# A nanobody against a DUF1127 protein

The target is a small DUF1127 domain-containing protein from Rhodobacterales.

Target sequence: MAYLATRHAPSLSFAERLGEMKSHLTAAIKARRVYQRTFDELNSLSDRELADLGIARSNLRNIALEAAYGRYA

The binder is a nanobody, numbered sequentially along its chain rather than by an antibody scheme.

Starting sequence: QVQLQESGGGLVQAGGSLRLSCAASGRTSGISYMGWFRKAPGKEREFVAAIFLKVGLPYYADSVKGRFAFSRDNAKNTVYLQMNSLKPEDTAVYYCVAKQPDRDGSSDSSRNKYWGQGTQVTVSS

Predicted structure:
């Protein structure tokens, strides 16, 4: 018996595409909020306090990116 | 006024593990970070690790990265430092620290920084 593959269901419907877009947007907004909160928290420390912790102020963006996006950012 | 109580120190052989804890009490609202510094005889006190409590972000000195790990219990205002793969060079008195934010326009950043009494960690070879 010949096996016939249809092209419908394996691709996403219009409603499924809208749901995927909403999910990705929600995740992006959440990650941006984590980034911003982390950067703001660290940036509120004085230069002396950052130095006591061994943190350069120029590295705060990288620290916040790692917190928001992990190693895959 | 923040009081810090460390525990979990002790004697362990090289390659072993210990878990430090630090419990904060008193006026603990608004603590920005908690962490550890350590002091070995004949050496200056050095930063070990801190956790920024508002965002839950740990930060480690290079000498302990990959070997030490933070966790916390928010209900008890307690942070934990899991110390693995301990080396004789890790031998020191470990002091818990907590920092509350300075006022805007304040002078000394050492104000609102609180220290525990310390707990001895000894790593034998």
């Amino acid at each position: 018996m010949a096996y016939l593959a249809t092209r419908h269901a394996p691709s996403l419907s219009f409603a499924e595409r809208l749901g995927e877009m909403k999910s990705h947007l929600t995740a992006a907004i959440k990650a941006r909020r984590v980034y911003q909160r982390t950067f703001d928290e660290l940036n509120s420390l004085s230069d002396r306090e950052l130095a006591d912790l061994g943190i350069a102020r120029s590295n705060l963006r990288n620290i916040a990116l790692e917190a928001a996006y992990g190693r895959y950012a | 006024q923040v009081q810090l109580q460390e525990s979990g120190g002790g004697l362990v052989q090289a390659g072993g593990s210990l878990r430090l804890s630090c419990a904060a009490s008193g006026r603990t609202s608004g603590i920005s970070y908690m962490g550890w510094f350590r002091k070995a005889p004949g050496k200056e006190r050095e930063f070990v690790a801190a956790i920024f409590l508002k965002v839950g972000l740990p930060y480690y000195a290079d000498s302990v990265k990959g070997r030490f790990a933070f966790s916390r219990d928010n209900a008890k205002n307690t942070v934990y430092l899991q110390m693995n793969s301990l080396k004789p060079e890790d031998t020191a008195v470990y002091y818990c620290v907590a920092k509350q934010p300075d006022r805007d326009g304040s002078s000394d950043s050492s104000r609102n920084k609180y220290w525990g009494q310390g707990t001895q960690v000894t790593v034998s070879s």

The site spans the target's helical residues Arg37, Thr38, Glu41, Leu42, Ser44, Glu49, Asp52, Leu53, Ile63 and Ala67, and its loop residues Leu45, Gly54, Ile55 and Arg71. At the outset, binder Phe52 lies against target Leu42, Leu45, Leu53 and Ile55. Binder Tyr33 hydrogen-bonds to target Glu49, binder Tyr59 does the same with the backbone of target Gly54, and binder Lys113 forms salt bridges with target Glu49 and Asp52.

Every structure and outcome here is computed by structure prediction, not measured. All swaps are in the binder, and each mutant is compared with the current lead, initially the starting design.

## The target's helical face

Would replacing the starting design with the Ser32Gln/Leu57Phe mutant improve our hit? Yes, an improvement is predicted. In CDR1, Ser32 only grazes target Glu41, whereas the longer Gln hydrogen-bonds to Glu41 and Ser44. In CDR2, Leu57 sits loosely near target Thr38, Leu42, Ile63 and Ala67, while Phe settles against Thr38, Ile63 and Ala67. Better reach and fuller nonpolar packing could each contribute, and both swaps enter the lead.

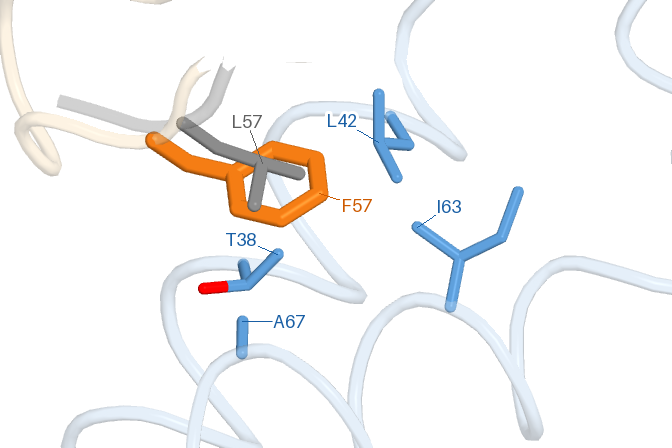
Leu57Phe beside target Thr38, Leu42, Ile63 and Ala67, with the old side chain gray, the new one orange and target residues blue. Throughout, dashed lines are the polar contacts of just the one model drawn; some don't hold up in repeat predictions, and the text doesn't count them.

Does the Phe57Ser/Ser107Lys mutant gain or lose affinity? It is predicted to lose affinity. Ser57 gives up the ring's packing and just brushes target Val34 and Ala67. Binder position 107, in CDR3, has no lasting contact as either residue, so the uncovered nonpolar patch is the likelier cause. Neither swap is kept.

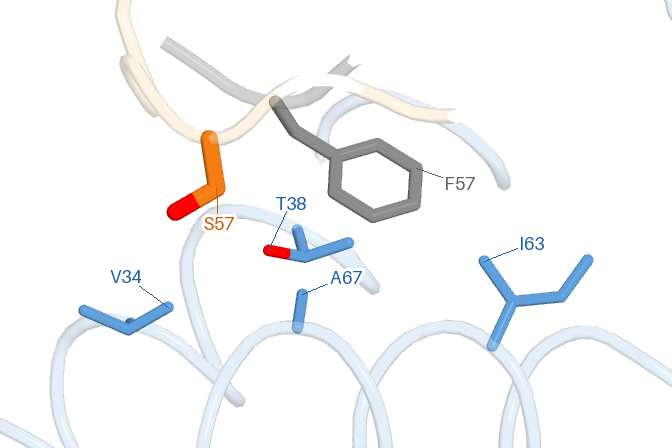
Phe57Ser with target Val34, Thr38, Ile63 and Ala67.

## Around target Glu41

Should Lys54Arg/Ser110Asp go into the affinity-maturation round? Yes, it seems to boost modelled binding. Lys54 in CDR2 hardly reaches target Glu41, but Arg lies against it, forms a salt bridge and adds a backbone hydrogen bond to target Arg37. Asp110 in CDR3 comes within glancing contact of target Arg48, where Ser had no stable partner. Arginine's broad, positive tip suits a carboxylate and may explain the gain, though it is not tested alone. Both swaps join the lead.

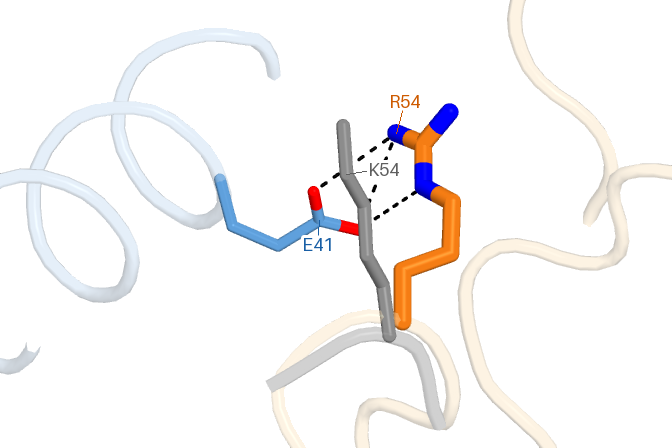
Lys54Arg with target Glu41.

If the current lead acquires Gln32Lys/Gly56Asp, which way would binding move? Probably nowhere, as the prediction stays about flat. Lys32 keeps the hydrogen bond to target Ser44 but trades Gln's contacts with Glu41 for packing on Leu45. Binder position 56, in CDR2, stays clear of the target, and binder Ser109 gains a hydrogen bond to target Asp52. Gains and losses may cancel, and the lead is unchanged.

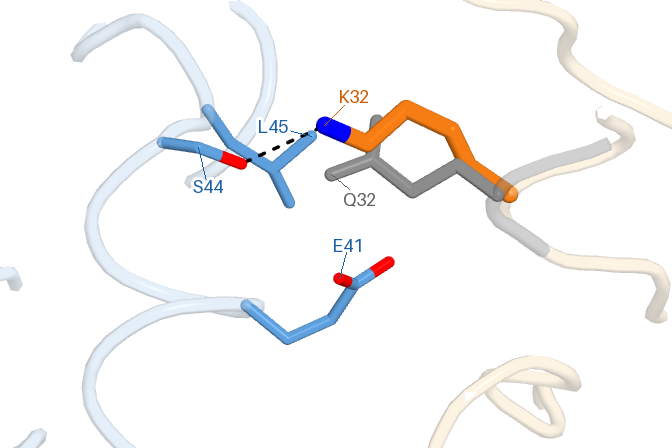
Gln32Lys with target Glu41, Ser44 and Leu45.

Would trading the current lead for the Gly56Asp/Pro101Tyr mutant improve our hit? Yes, it is computed to be an improvement. Pro101 in CDR3 makes no lasting contact, whereas Tyr rests against target Glu41 and hydrogen-bonds to it. Binder Lys99 now packs against target Glu49, although binder Arg54 loses its salt bridge and binder Asp110 approaches the like-charged Glu49. Asp56 again has no partner, which points to Tyr101 as the likelier contributor. Both swaps are carried forward.

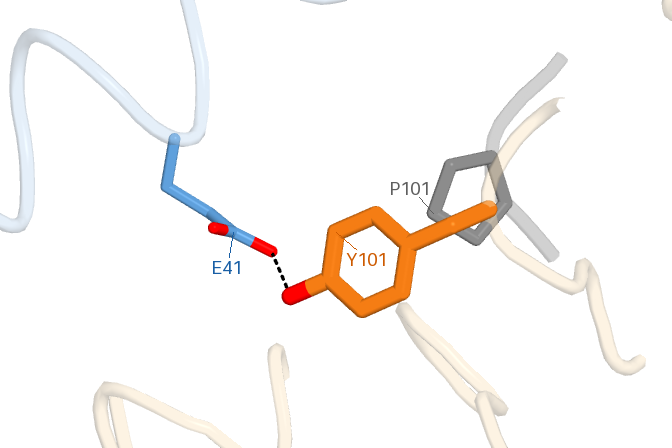
Pro101Tyr with target Glu41.

## The nonpolar patch and its rim

Does the Val55Ile/Tyr59Phe mutant gain or lose affinity? It loses predicted affinity. Both positions are in CDR2. Ile55 retains Val's contacts with target Arg37 and Glu41 and adds Thr38, while Phe59 retains Tyr's contacts with target Ile55 and Ile63 and adds Leu42. The packing grows, so these contacts do not explain the loss. The lead stands.

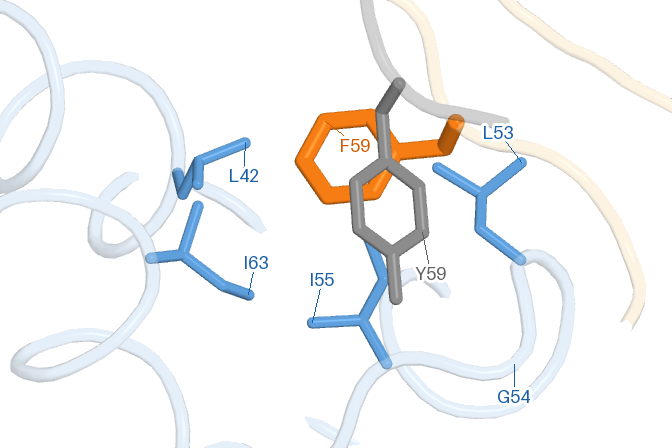
Tyr59Phe with target Leu42, Leu53, Gly54, Ile55 and Ile63.

Should Phe52Tyr/Phe57Leu go into affinity maturation? No, it seems to undermine predicted binding severely. In the lead, Phe52 in CDR2 covers target Glu41, Leu42, Leu45 and Leu53, while Phe57 covers Thr38, Ile63 and Ala67. The mutant cannot be placed reliably on the target. Adding a hydroxyl among leucines and returning to the looser Leu57 are both plausible costs, but there is no dependable structure to check.

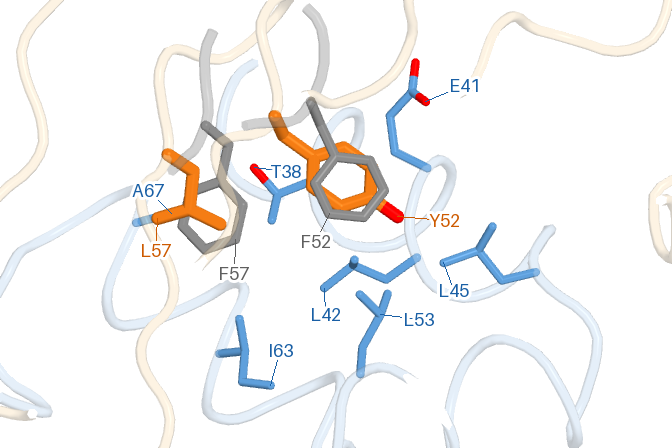
Phe52Tyr/Phe57Leu with target Thr38, Glu41, Leu42, Leu45, Leu53, Ile63 and Ala67.

Suppose the current lead acquires Gln32Glu/Tyr101Phe: where would binding go? Downward, the prediction suggests. Glu32 replaces hydrogen bonds to target Glu41 and Ser44 with a negative charge beside Glu41. Phe101 lacks the hydroxyl that bonds to Glu41 and scarcely meets it. Binder Arg54 recovers its salt bridge, but that apparently cannot offset likely repulsion and the loss of two donors. Both swaps are dropped.

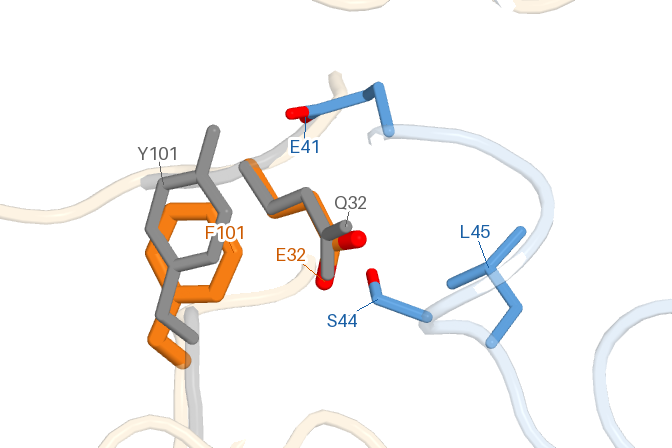
Gln32Glu/Tyr101Phe with target Glu41, Ser44 and Leu45.

Would the Tyr33Phe/Phe57Pro mutant make a better hit than the current lead? No, a large setback is predicted. Tyr33 in CDR1 rests on target Leu53, whereas Phe lies against Leu45 and Glu49 instead. Pro57 keeps only target Ala67 of the ring's partners and may also constrain the loop's backbone. Either swap could be responsible, and neither is kept.

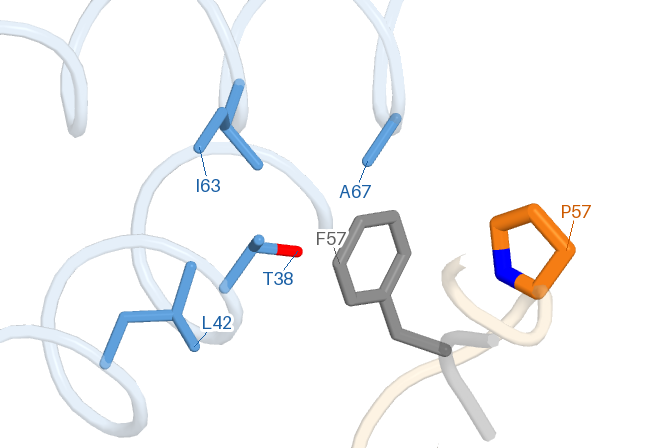
Phe57Pro with target Thr38, Leu42, Ile63 and Ala67.

Does the Val55Arg/Tyr101Asn mutant gain or lose affinity? It is expected to lose a great deal. The lead's Val55 sits against target Arg37 and Glu41, and its Tyr101 bonds to Glu41, but the mutant has no trustworthy bound arrangement. Arg55 might crowd or repel Arg37, and Asn101 might be too short to replace Tyr. The lead stays.

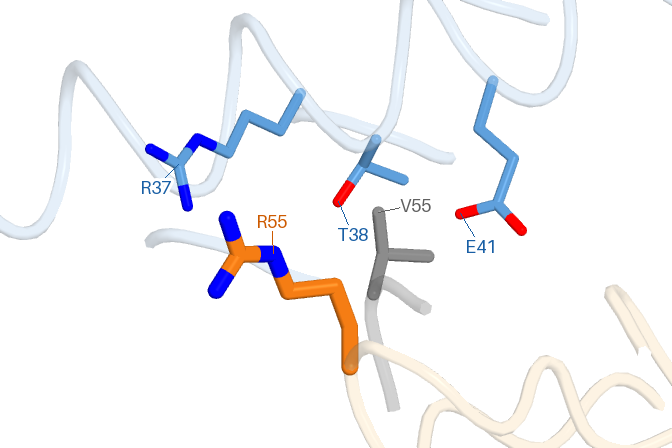
Val55Arg with target Arg37, Thr38 and Glu41.

Does Tyr33Asn/Phe52Met belong in the maturation round? No, it appears to weaken modelled binding greatly. Asn33 leaves target Leu53 and only skims Leu45. Met52 keeps target Glu41 and Leu42 but lets go of Leu45 and Leu53. Binder framework residue Phe37 also loses Leu53. Smaller or more flexible side chains seem unable to cover these leucines as the rings do.

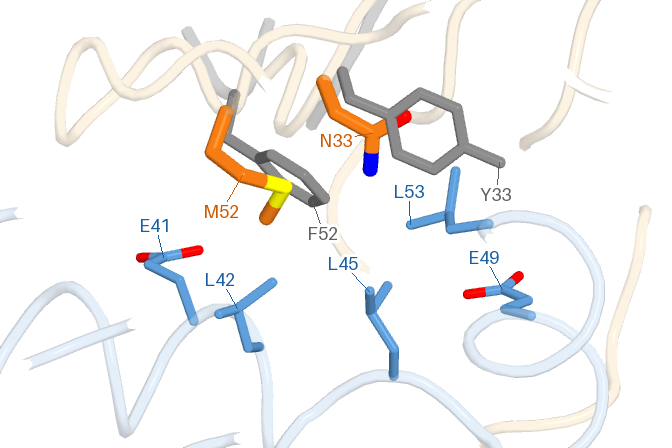
Tyr33Asn/Phe52Met with target Glu41, Leu42, Leu45, Glu49 and Leu53.

If the current lead takes on Tyr59Phe/Lys99Thr, which way would binding move? Sharply downward, in the prediction. Phe59 again adds target Leu42 to its contacts. In CDR3, Lys99 stretches along target Leu45 and Glu49, whereas Thr only just reaches Glu49. The drop exceeds that of Val55Ile/Tyr59Phe, suggesting that lysine's long hydrocarbon stem, and perhaps its charge, matters here. The mutant is set aside.

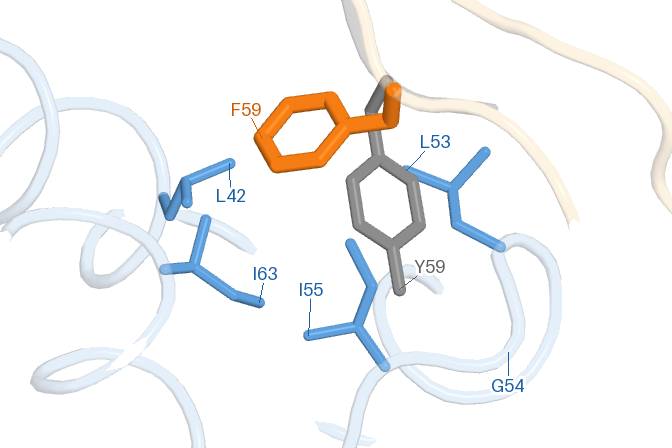
Tyr59Phe with target Leu42, Leu53, Gly54, Ile55 and Ile63.

Would replacing the current lead with the Phe52Tyr/Tyr59Ser mutant improve our hit? No, it is a major computed setback. Tyr52 keeps Phe's partners and adds a hydrogen bond to target Glu41. Ser59 bonds to the backbone of target Leu53 and still meets Ile55, but loses Ile63. Binder Gln32 leaves target Glu41 and Ser44 for Glu49, binder Tyr33 gains target Asp52, and binder Phe37 loses target Leu53. The new hydrogen bonds apparently do not repay the lost packing and displaced bonds, so the lead remains.

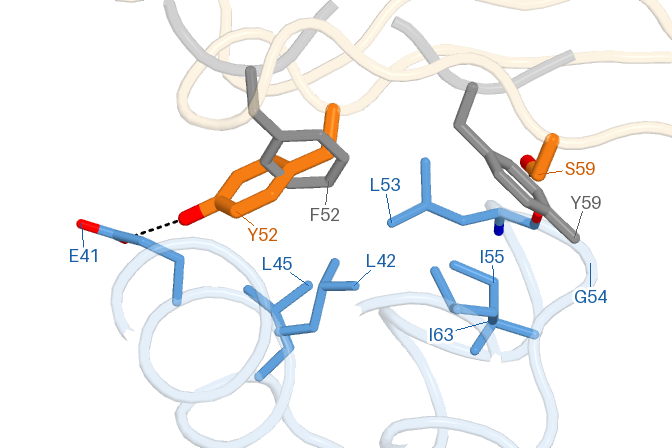
Phe52Tyr/Tyr59Ser with target Glu41, Leu42, Leu45, Leu53, Gly54, Ile55 and Ile63.

## Where the CDR loops meet the site

Does the Tyr33Asn/Tyr101Asn mutant gain or lose affinity? Its predicted affinity falls steeply. Asn33 again gives up target Leu53, as does binder Phe37, and Asn101 loses hold of target Glu41. Binder Arg54 regains its salt bridge without rescuing the result. Asn can hydrogen-bond, but it probably lacks the reach and surface that Tyr supplies. Neither swap is kept.

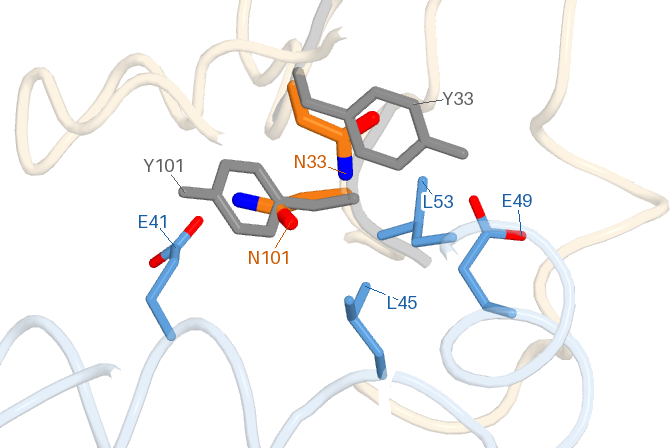
Tyr33Asn/Tyr101Asn with target Glu41, Leu45, Glu49 and Leu53.

Should Tyr33Lys/Phe57Asn go forward to maturation? No, it seems very damaging to predicted binding. The swaps remove the rings that cover target Leu53 and the Thr38, Ile63 and Ala67 patch, and no credible binding mode emerges. Charged or polar groups are presumably poor substitutes against these largely nonpolar surfaces.

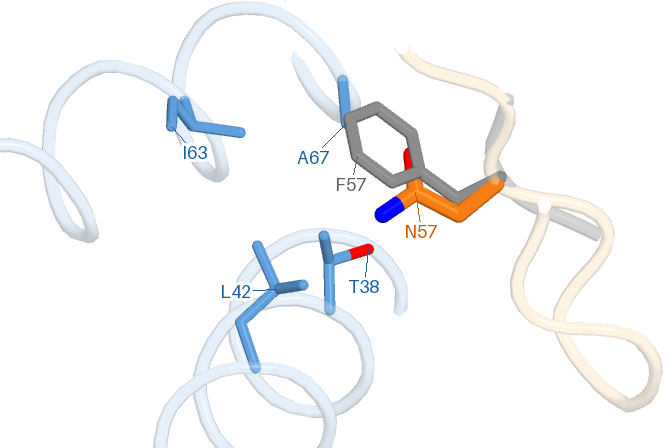
Phe57Asn, with the mutant laid onto the earlier design's pose, beside target Thr38, Leu42, Ile63 and Ala67.

Were the current lead to acquire Gln32His/Tyr33Asn, where would binding head? Far downward, most likely, by prediction. Gln32 bonds to target Glu41 and Ser44 and Tyr33 covers Leu53, but the mutant's placement is too uncertain to assign contacts. Every mutant with Asn33 fares badly, so His32 cannot be judged separately. The lead is retained.

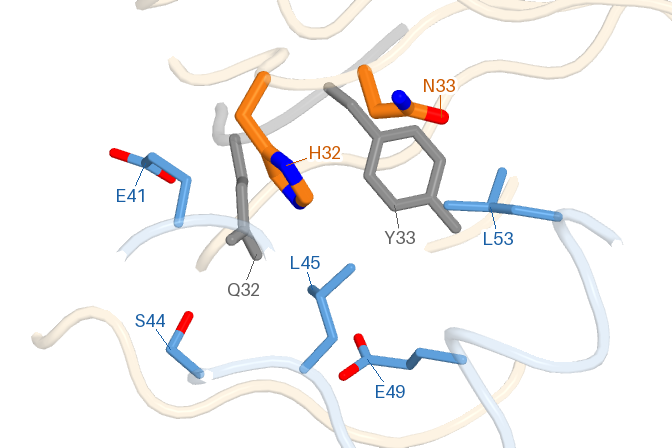
Gln32His/Tyr33Asn with target Glu41, Ser44, Leu45, Glu49 and Leu53.

Would the Val55Trp/Lys99Gly mutant improve on the current lead? No, the prediction is a large setback. The binder shifts, and Trp55 lies against target Ile63, Glu66 and Ala67 rather than Val's partners, Arg37 and Glu41. Gly99 loses target Leu45 and Glu49, and binder Gln32 loses both hydrogen bonds. The bulky ring, the missing lysine or both may drive the shift, and neither swap is kept.

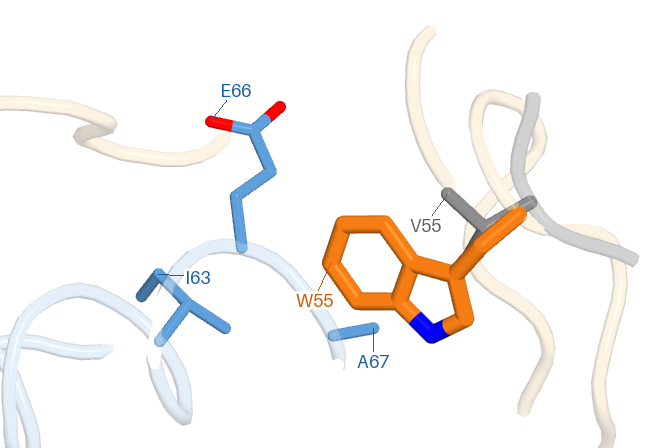
Val55Trp, with the old binder laid onto the new pose, beside target Ile63, Glu66 and Ala67.

Does the Tyr33Glu/Phe52Lys mutant gain or lose affinity? It is predicted to lose heavily. The mutant yields no convincing complex. Both original rings rest on target Leu53, and Phe52 also covers Leu42 and Leu45, so burying charges there would probably be costly. Glu33 might also repel the target's nearby acidic residues. The lead is unchanged.

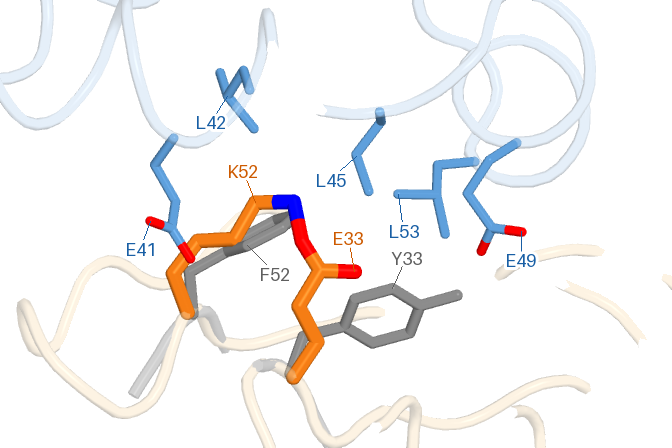
Tyr33Glu/Phe52Lys, with the mutant laid onto the earlier design's pose, beside target Glu41, Leu42, Leu45, Glu49 and Leu53.

Should Gln32Arg/Gln100Leu go into the maturation round? It is optional, since modelled binding seems unaffected. Arg32 keeps the bond to target Ser44, forms a salt bridge and a hydrogen bond to the backbone of Glu41, and packs against Leu45. Binder position 100, in CDR3, has no lasting contact as either residue. Meanwhile binder Phe37 loses target Asp52 and binder Lys99 loses target Glu49, perhaps offsetting the gains. The current lead is kept.

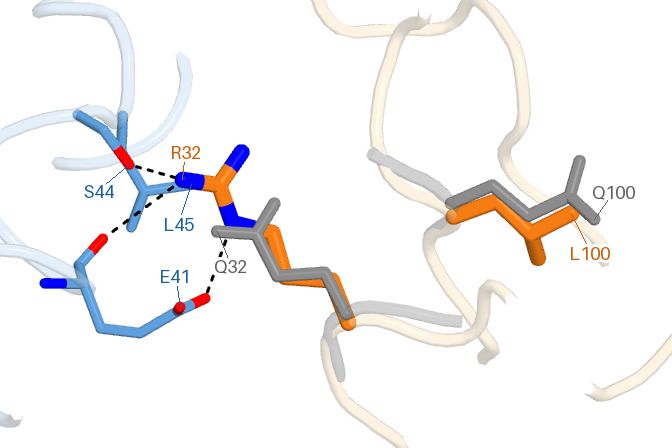
Gln32Arg/Gln100Leu with target Glu41, Ser44 and Leu45.

## The whole interface

The best design carries Ser32Gln/Lys54Arg/Gly56Asp/Leu57Phe/Pro101Tyr/Ser110Asp. It is predicted to bind far better than the start, with a confidently modelled interface.

Final sequence: QVQLQESGGGLVQAGGSLRLSCAASGRTSGIQYMGWFRKAPGKEREFVAAIFLRVDFPYYADSVKGRFAFSRDNAKNTVYLQMNSLKPEDTAVYYCVAKQYDRDGSSDSDRNKYWGQGTQVTVSS

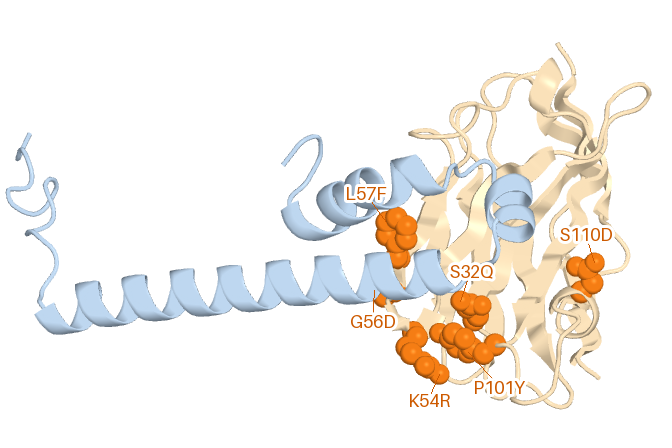
The final complex, with the target pale blue, the binder pale orange and side chains that differ from the start as orange spheres.

The predictions favor aromatic cover for the target's nonpolar surface. Binder Phe52 spans target Leu42, Leu45 and Leu53, with binder Tyr33, Phe37 and Phe47 also on Leu53. Binder Phe57 covers target Thr38, Ile63 and Ala67, and binder Tyr59 covers target Ile55 and Ile63.

Along the acidic rim, they favor long hydrogen-bond donors and positive side chains. Binder Gln32 and Tyr101 engage target Glu41, and mutants with Lys or Arg at position 32 do about as well. Binder Lys99 lies along target Leu45 and Glu49, binder Lys113 pairs with target Asp52, and binder Arg54 and the compact Val55 meet target Arg37. Like charges remain close between binder Asp110 and target Glu49, and between binder Lys65 and target Arg71.

Because the swaps come in pairs, individual effects remain inferences. Still, the predictions argue against small, polar or charged replacements for the rings at binder positions 33, 52, 57, 59 and 101, and even against exchanging Phe and Tyr there. They also disfavor an acid facing target Glu41, a larger residue at binder position 55 and a shorter one at binder position 99.